# Tuning an antibody against an XRE-family regulator

The target is a transcriptional regulator from Mesorhizobium sp. RMAD-H1 with an XRE-family helix-turn-helix domain. The site covers several helical stretches and their neighboring loops.

Target sequence: MLPFASNLRRRAEELGIPNAEVARRVGLSERRYANYVSGKREPDLATLVRIAEVLGTSPNSLLTDQARKEAQSIKALLQDRLRIAASLMDERSLEITVIQAEAIASVENWKSHPD

The binder is an antibody Fv, numbered sequentially along each chain.

Starting design: VH: EVQLQQSGPELVQPGASVKISCKTSGYNFNQLTIHWVKQSHGKSLEWIGGIEPYFSYTSYKQSFKDKATLTVDKSSSTAYMELNSLTSEDSAVYYCATSDEDYWGQGTLVTVSA VL: DILLTQSPAILSVSPGERVSFSCRASQSVGDELHWFQQRINGSPRLLIEYVTERASGIPSRFSGSGSGTDFTLTINSVESEDIADYYCQQDVGSSETFGSGTKLEIK

The predicted pose of the binder on its target:
């Protein structure tokens, strides 16, 4: 219930969009969306995805503690940079990158498992 | 506990306006839209419209767009509905309710004297 | 607007009997069909939302069923406190409509 309901409210405030307007954009009744905002009910997974799309965020961001996610910014930033770089690679370059990344991960895992 | 307390009965003349209040307590006022509902004597309920308090975003049933005006006062956690140009057809009990419709006000009787 | 037709207009039953309220929508409302109770001089009270789900504090003798356009509220064993008017309501999209209501009387 927390943090989902509070993340919905926070995200709508950040975007300057009323909850009633979010409901309309998702294709939900005001009652159904009000139940999510109040924490009375939770959406099914398909509905969660649509809500996240309308709010310009991800299901994971809505489902997890925003404060804890912000505290992991350095590692998360590097992970995002790697993901973006990989999306720009052709298949051969991506294979090489994966082989290198897996080799590094094996060494780190043998020493200790990074979380 | 969540409560919605409405203003008392109104006896008004045709052509006048009336403003009904709905004071809320027991929850975060900005959290839920406040809906307004009309119930004419011996008849069913008819949705008028709603107001989202944080942004003062309103929606109205088409038949009430020129009849009702919804506002809020965030500092007092109070929603208002103003009905203008009253006729005998506006005589009814008017309710406010939260958008999940778990909580309703006690109703406000408006009587428009002929 | 989606028209909700409730039948019958009046139900008269003895305490302990099973009673069913009918609500028919003029077009499909999916699962956005809800039931309210209104006692004499009282405000509407949410009983069932989303066809089958009892609201908080509603006794288990109340249940709902149906789909699409045909919906039923059932009281398994009527009690004297159940004397009231009963309304179905839909809120597909941004507009709401209520049914005409069924009055429950206890013999």
């Amino acid at each position: 219930m927390l943090p989902f309901a509070s993340n919905l409210r926070r995200r709508a405030e950040e975007l300057g969009i009323p909850n009633a307007e979010v409901a309309r954009r998702v294709g939900l009744s005001e009652r159904r969306y009000a139940n999510y905002v109040s924490g009375k009910r939770e959406p099914d997974l398909a509905t969660l995805v649509r809500i996240a799309e309308v709010l310009g965020t991800s299901p994971n961001s809505l489902l997890t503690d925003q404060a804890r996610k912000e505290a992991q910014s350095i590692k998360a930033l590097l992970q995002d940079r790697l993901r973006i770089a990989a999306s720009l690679m052709d298949e051969r370059s991506l294979e090489i990158t994966v082989i290198q990344a897996e080799a590094i991960a094996s060494v780190e895992n043998w020493k200790s498992h990074p979380d | 506990e969540v409560q919605l307390q409405q203003s008392g009965p109104e006896l008004v003349q045709p052509g006048a306006s009336v403003k009904i209040s709905c004071k809320t307590s027991g929850y975060n006022f900005n959290q839920l839209t406040i809906h307004w509902v009309k119930q004419s004597h011996g008849k069913s309920l008819e949705w008028i419209g709603g107001i989202e308090p944080y942004f003062s975003y309103t929606s109205y049933k088409q038949s009430f767009k020129d009849k009702a005006t919804l506002t809020v006062d965030k500092s007092s956690s109070t929603a208002y509905m103003e009905l203008n140009s009253l006729t005998s057809e506006d005589s009814a009990v008017y309710y406010c309710a939260t958008s999940d419709e778990d909580y309703w006000g006690q109703g406000t009787l408006v009587t428009v004297s002929a | 607007d989606i028209l909700l037709t409730q039948s019958p207009a009046i139900l008269s039953v003895s305490p302990g009997e099973r009673v069913s309220f009918s609500c028919r929508a003029s077009q499909s409302v999916g699962d956005e069909l809800h039931w309210f109770q209104q006692r004499i001089n009282g405000s509407p009270r949410l009983l069932i939302e989303y066809v089958t789900e009892r609201a908080s504090g509603i006794p288990s003798r109340f249940s709902g069923s149906g789909s699409g356009t045909d919906f039923t509220l059932t009281i398994n064993s009527v009690e004297s406190e159940d004397i009231a008017d009963y309304y179905c309501q839909q809120d597909v999209g941004s507009s709401e409509t209520f049914g005409s209501g069924t009055k429950l009387e206890i013999k």

Binder residues are labelled heavy or light throughout. Every structure is computed, and every verdict on binding comes from a predicted score for the interface, not from a measurement.

## Trial 1: heavy E52N and light E32W

Q: Heavy Glu52 rests against target Pro18, while light Glu32 hydrogen-bonds to target Ser29 and forms a salt bridge with target Arg32. What happens when they become asparagine and tryptophan?

A: Predicted binding is much weaker than for the starting design, and the model cannot place the variant reliably. Losing the salt bridge may matter, but this trial cannot separate the mutations.

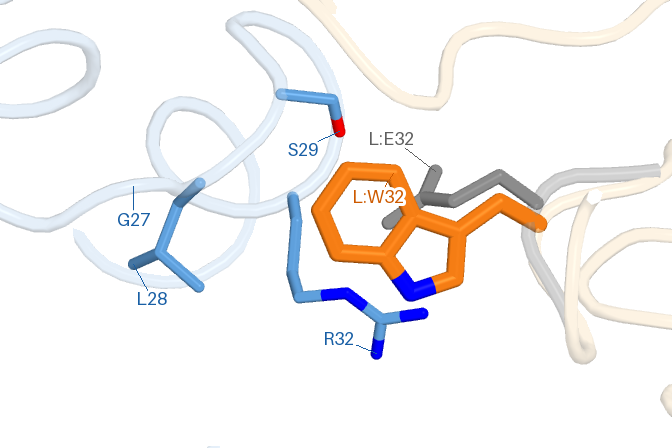
Light E32W overlaid on the earlier pose, with the old side chain gray, the new one orange, and target Gly27, Leu28, Ser29 and Arg32 blue. In every panel, a dashed line is a polar contact in that particular model; some don't hold up in repeat predictions, and the text doesn't count them.

## Trial 2: light G93A

Q: Light Gly93, in CDR-L3, has no lasting contact with the target. What does adding a methyl group do?

A: The mutation is predicted to be harmless but brings no gain, so it is not kept. Alanine makes no consistent contact either.

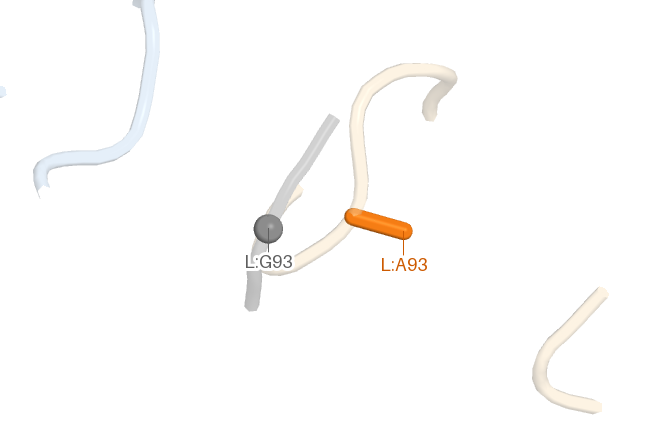
Light G93A, with no target residue close enough to draw.

## Trial 3: light E32L

Q: How does leucine fare in place of light Glu32, the CDR-L1 partner of target Ser29 and Arg32?

A: It is predicted to destabilize the complex greatly, and no dependable pose emerges. Leucine offers neither charge nor a hydrogen-bonding side chain, which probably leaves both polar partners unsatisfied.

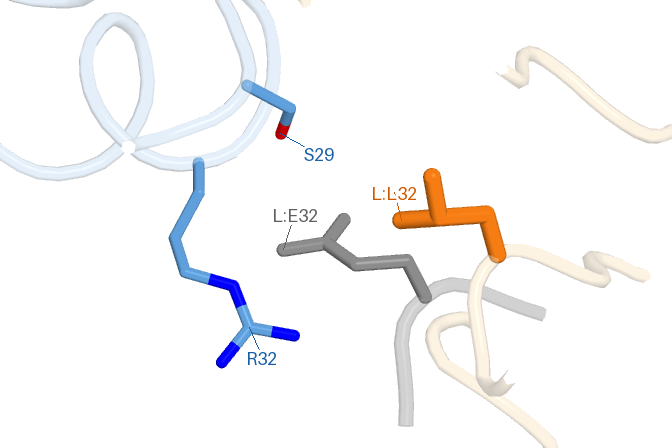
Light E32L beside target Ser29 and Arg32.

## Trial 4: light E32Y

Q: What if tyrosine, with its ring and hydroxyl, faces target Ser29 and Arg32 instead of light Glu32?

A: The modelled interaction gets far weaker, and the binding geometry is uncertain. A hydroxyl on a bulky, neutral ring appears to be a poor substitute for a carboxylate.

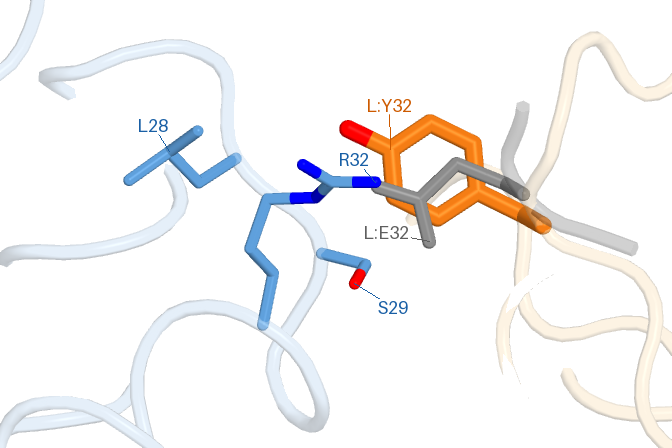
Light E32Y near target Leu28, Ser29 and Arg32.

## Trial 5: heavy S59K

Q: Heavy Ser59, in CDR-H2, does not regularly touch the target. What follows from a long, positive lysine?

A: Predicted binding is about the same, and serine stays. Heavy Lys59 forms a salt bridge with target Glu30, but heavy His35 loses its hydrogen bond to that residue. Despite small gains elsewhere, this may amount to an even trade.

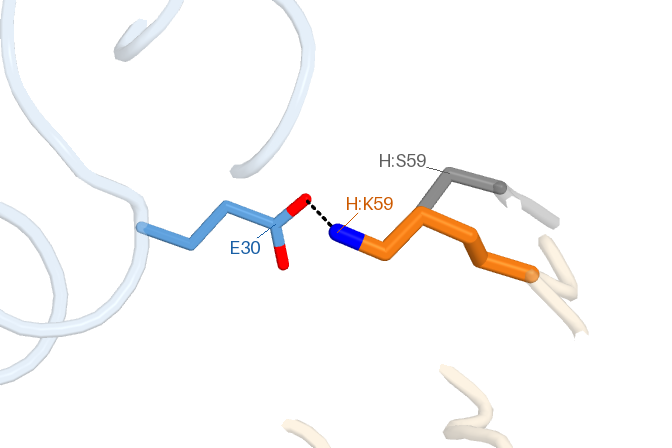
Heavy S59K with target Glu30.

## Trial 6: heavy E52L and F55T

Q: In CDR-H2, heavy Glu52 touches target Pro18, and heavy Phe55 lies across target Gly16, Ile17 and Pro18. How do leucine and threonine compare?

A: The pair is inferior by the score and yields no trustworthy pose. Threonine probably covers this loop less well than an aromatic ring, though either mutation could be responsible.

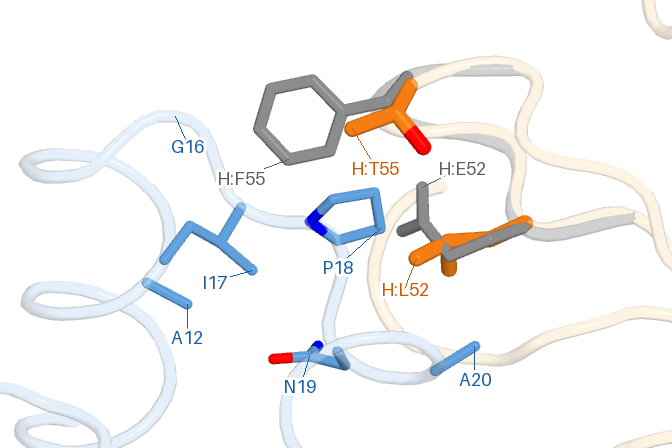
Heavy E52L and F55T overlaid on the earlier pose, near target Gly16, Ile17, Pro18, Asn19 and Ala20.

## Trial 7: light E32Q

Q: Glutamine has the shape of light Glu32 without its charge. What does that mean for the pairing with target Ser29 and Arg32?

A: The mutation is predicted to be harmful, though less so than leucine or tyrosine, and the pose is again unresolved. Since even this close mimic falls short, the negative charge itself probably matters.

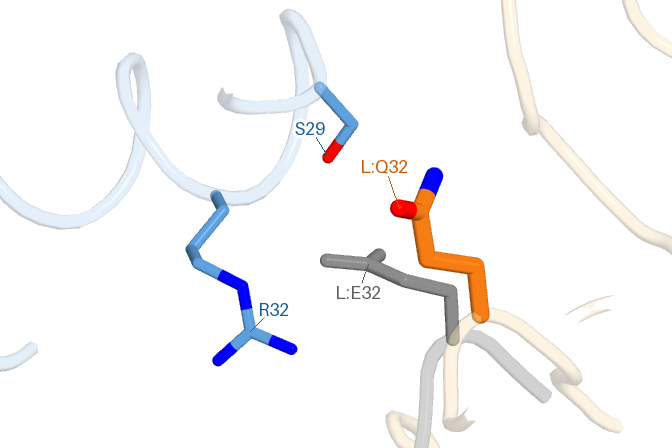
Light E32Q beside target Ser29 and Arg32.

## Trial 8: heavy E101D

Q: Heavy Glu101, in CDR-H3, lies against target Arg31 and forms a salt bridge with it. What does a shorter acid do?

A: The modelled interaction is essentially unchanged, and the mutation is not adopted. Aspartate keeps both contacts, which likely explains the tie, although heavy His35 loses its hydrogen bond to target Glu30.

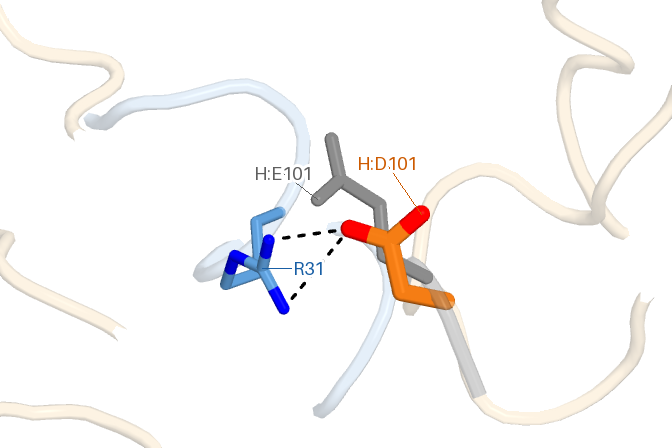
Heavy E101D with target Arg31.

## Trial 9: heavy L32K

Q: Heavy Leu32, in CDR-H1, makes a nonpolar contact with target Ala34. What is the effect of lysine?

A: By the score it is a draw, so leucine remains. Lysine only grazes target Ala20 and Glu30. Heavy Gln31, Thr33 and Tyr54 gain hydrogen bonds while heavy His35, Glu52 and Phe55 lose contacts, and these shifts may cancel.

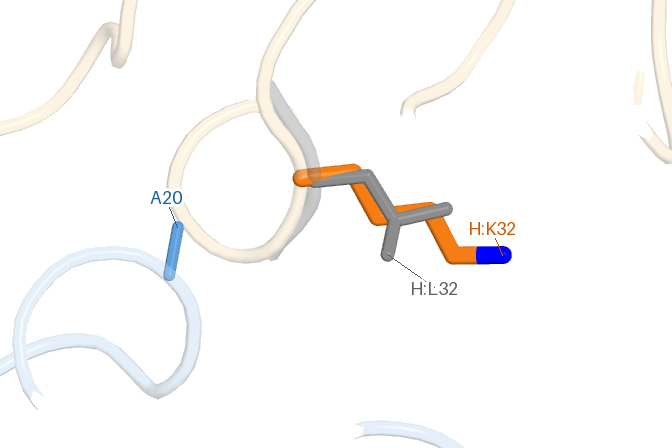
Heavy L32K near target Ala20, with the old binder overlaid on the new pose.

## Trial 10: light G93M

Q: Light Gly93 makes no persistent target contact. How does a long, flexible methionine behave there?

A: Predicted binding hardly moves, and the starting design is still the best design so far. Like alanine, methionine finds no stable partner, suggesting that side chains here miss the target.

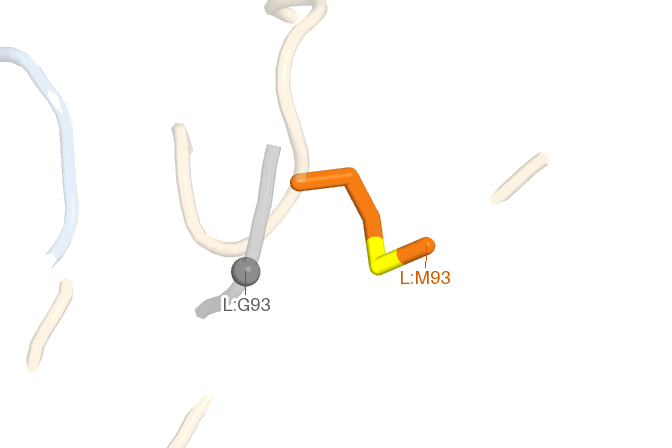
Light G93M, with no target residue within drawing range.

## Trial 11: heavy D102K and light Y50K

Q: Heavy Asp102 forms a salt bridge with target Lys40. Light Tyr50 nestles against target Arg31, Arg32 and Arg41, and hydrogen-bonds to target Asn35 and the Arg32 backbone. What if both become lysine?

A: Together they are predicted to be very harmful, leaving no credible pose. Added positive charge plausibly repels this basic patch, but each mutation's share is unknown.

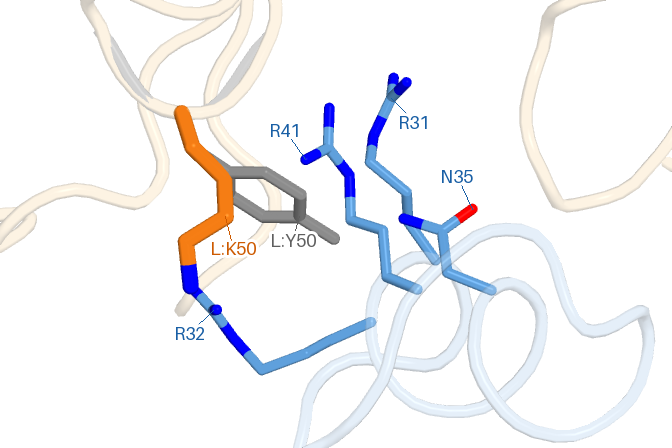
Light Y50K overlaid on the earlier pose, among target Arg31, Arg32, Asn35 and Arg41.

## Trial 12: heavy E101W

Q: Heavy Glu101 both touches and ion-pairs with target Arg31. How does a large, neutral tryptophan compare?

A: Predicted binding is stronger, making this the best design so far. Heavy Trp101 lies against target Arg31, which loses its salt bridges to this position and to light Glu49. Elsewhere, heavy Leu32 reaches target Val37 and Ser38, heavy Glu52 hydrogen-bonds to target Asn19, and heavy His35 lets go of target Glu30. A broad ring against arginine, possibly a cation–π interaction, seems to offer more than either acid.

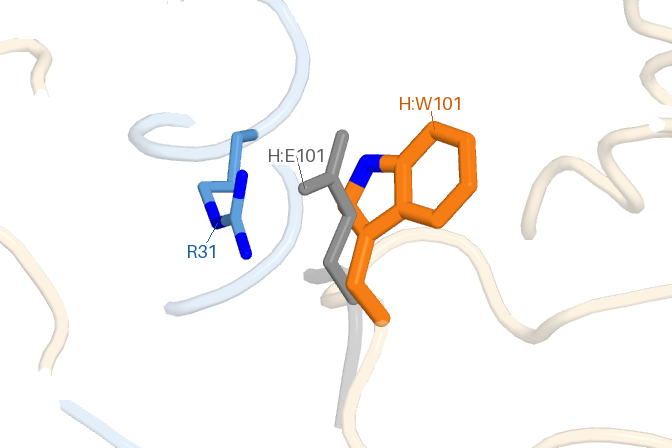
Heavy E101W with target Arg31.

## Trial 13: light D91Q

Q: With heavy Trp101 in place, light Asp91 in CDR-L3 presses on target Arg31 and forms a salt bridge with it. What does glutamine do?

A: The modelled interaction gets weaker, so the mutation is dropped. Glutamine still touches target Arg31, with a hydrogen bond replacing the salt bridge. Light Glu49 regains its bridge to that arginine, and light His34 loses its hydrogen bond. The longer side chain may fit this crowded spot poorly.

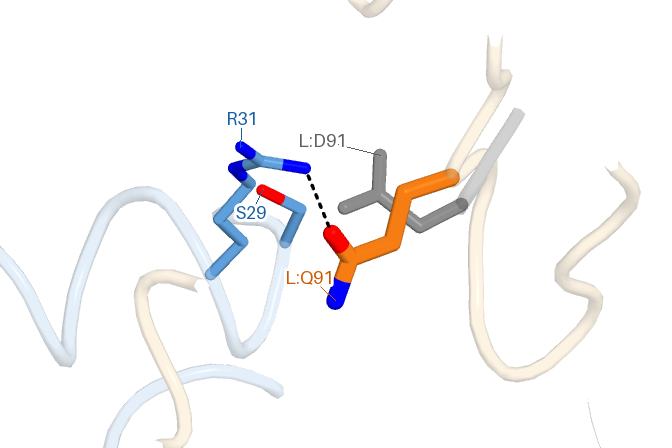
Light D91Q near target Ser29 and Arg31.

## Trial 14: light Y50H

Q: Light Tyr50, in CDR-L2, contacts target Arg31, Arg32, Asn35 and Arg41. What comes of histidine's smaller ring?

A: It is predicted to destabilize the complex relative to the best design so far. Histidine still meets target Arg31 and Arg32, but loses target Arg41 and the tyrosine's hydrogen bonds. A few contacts elsewhere also lapse. The smaller ring probably fills this space less well.

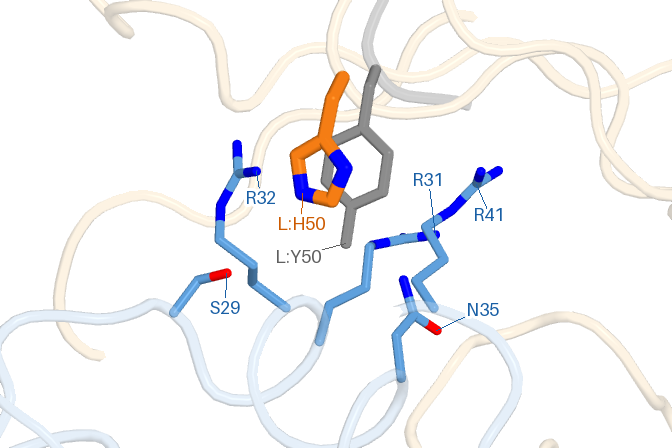
Light Y50H among target Ser29, Arg31, Arg32, Asn35 and Arg41.

## Trial 15: light D91T

Q: What happens when light Asp91, salt-bridged to target Arg31, becomes a short, branched threonine?

A: The variant is superior by the score and becomes the best design so far. Threonine sits against target Arg31, which pairs with light Glu49 again and hydrogen-bonds to light Tyr50 instead of light His34 and Gln89. The gain comes despite light Glu96 lying near the like-charged target Glu30. Glutamine also removes the charge and restores the light Glu49 bridge, so threonine's compact shape is the likelier advantage.

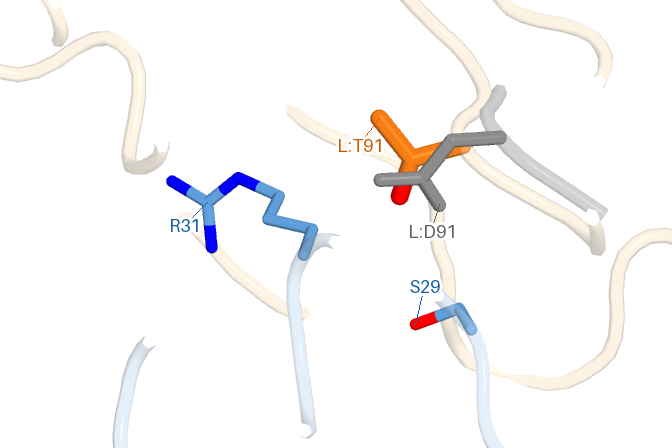
Light D91T near target Ser29 and Arg31.

## Trial 16: heavy D100T and light A55E

Q: The design now carries heavy Trp101 and light Thr91. Heavy Asp100 hydrogen-bonds through its backbone to target Arg31 and forms a salt bridge with target Lys40, while light Ala55 has no regular contact. What do threonine and glutamate do, respectively?

A: The pair is predicted to be helpful and is kept. Heavy Thr100 retains the backbone bond and settles against target Ala34, Asn35 and Lys40, while light Glu55 takes over the salt bridge. Heavy Gln31 gains a hydrogen bond to target Arg9. Light Tyr50 bonds to the target Arg32 backbone but loses its bonds to target Arg31 and Asn35 and its contact with target Arg41. Relocating the charge may allow closer packing, though neither mutation can be credited alone.

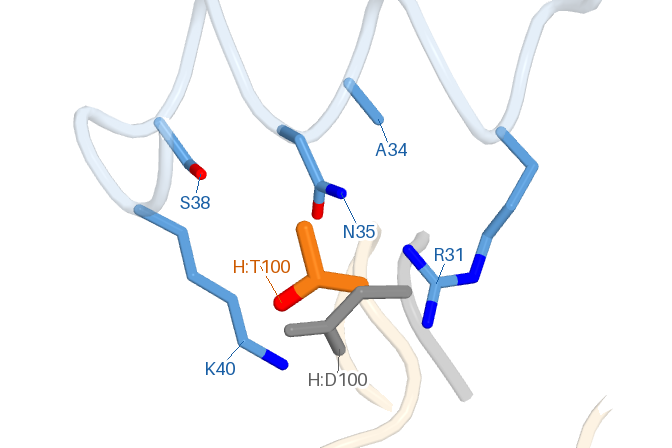
Heavy D100T among target Arg31, Ala34, Asn35, Ser38 and Lys40.

## The resulting design

The best design overall combines heavy D100T and E101W with light A55E and D91T. Its predicted binding is much stronger than the starting design's, and its interface is modelled with confidence.

Final design: VH: EVQLQQSGPELVQPGASVKISCKTSGYNFNQLTIHWVKQSHGKSLEWIGGIEPYFSYTSYKQSFKDKATLTVDKSSSTAYMELNSLTSEDSAVYYCATSTWDYWGQGTLVTVSA VL: DILLTQSPAILSVSPGERVSFSCRASQSVGDELHWFQQRINGSPRLLIEYVTERESGIPSRFSGSGSGTDFTLTINSVESEDIADYYCQQTVGSSETFGSGTKLEIK

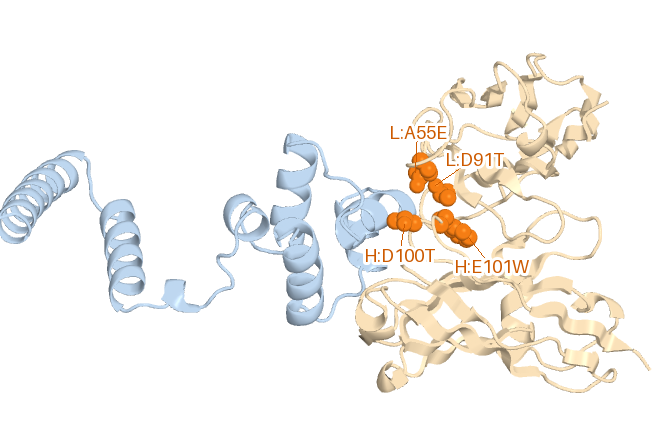
The whole final complex, with the target pale blue, the binder pale orange, and side chains that differ from the start as orange spheres.

## What this target wants from a binder

The predictions favor acids around the target's basic patch. Light Asp31 and Glu32 meet target Arg32, light Glu49 reaches target Arg31, Lys40 and Arg41, and heavy Asp102 and light Glu55 pair with target Lys40. The evidence is firmest for light Glu32.

Right against target Arg31, they favor close packing over additional acids: tryptophan at heavy 101, compact threonine at light 91 and tyrosine at light 50. Threonine at heavy 100 is supported only together with light Glu55. Heavy Phe55 and Tyr57 provide aromatic cover around target Pro18, though neither is tested alone.

The predictions argue against neutral replacements at light 32, glutamine at light 91, histidine at light 50, lysines together at heavy 102 and light 50, and the heavy E52L and F55T pair. The mutations tried at light 93, heavy 32 and heavy 59 make little predicted difference.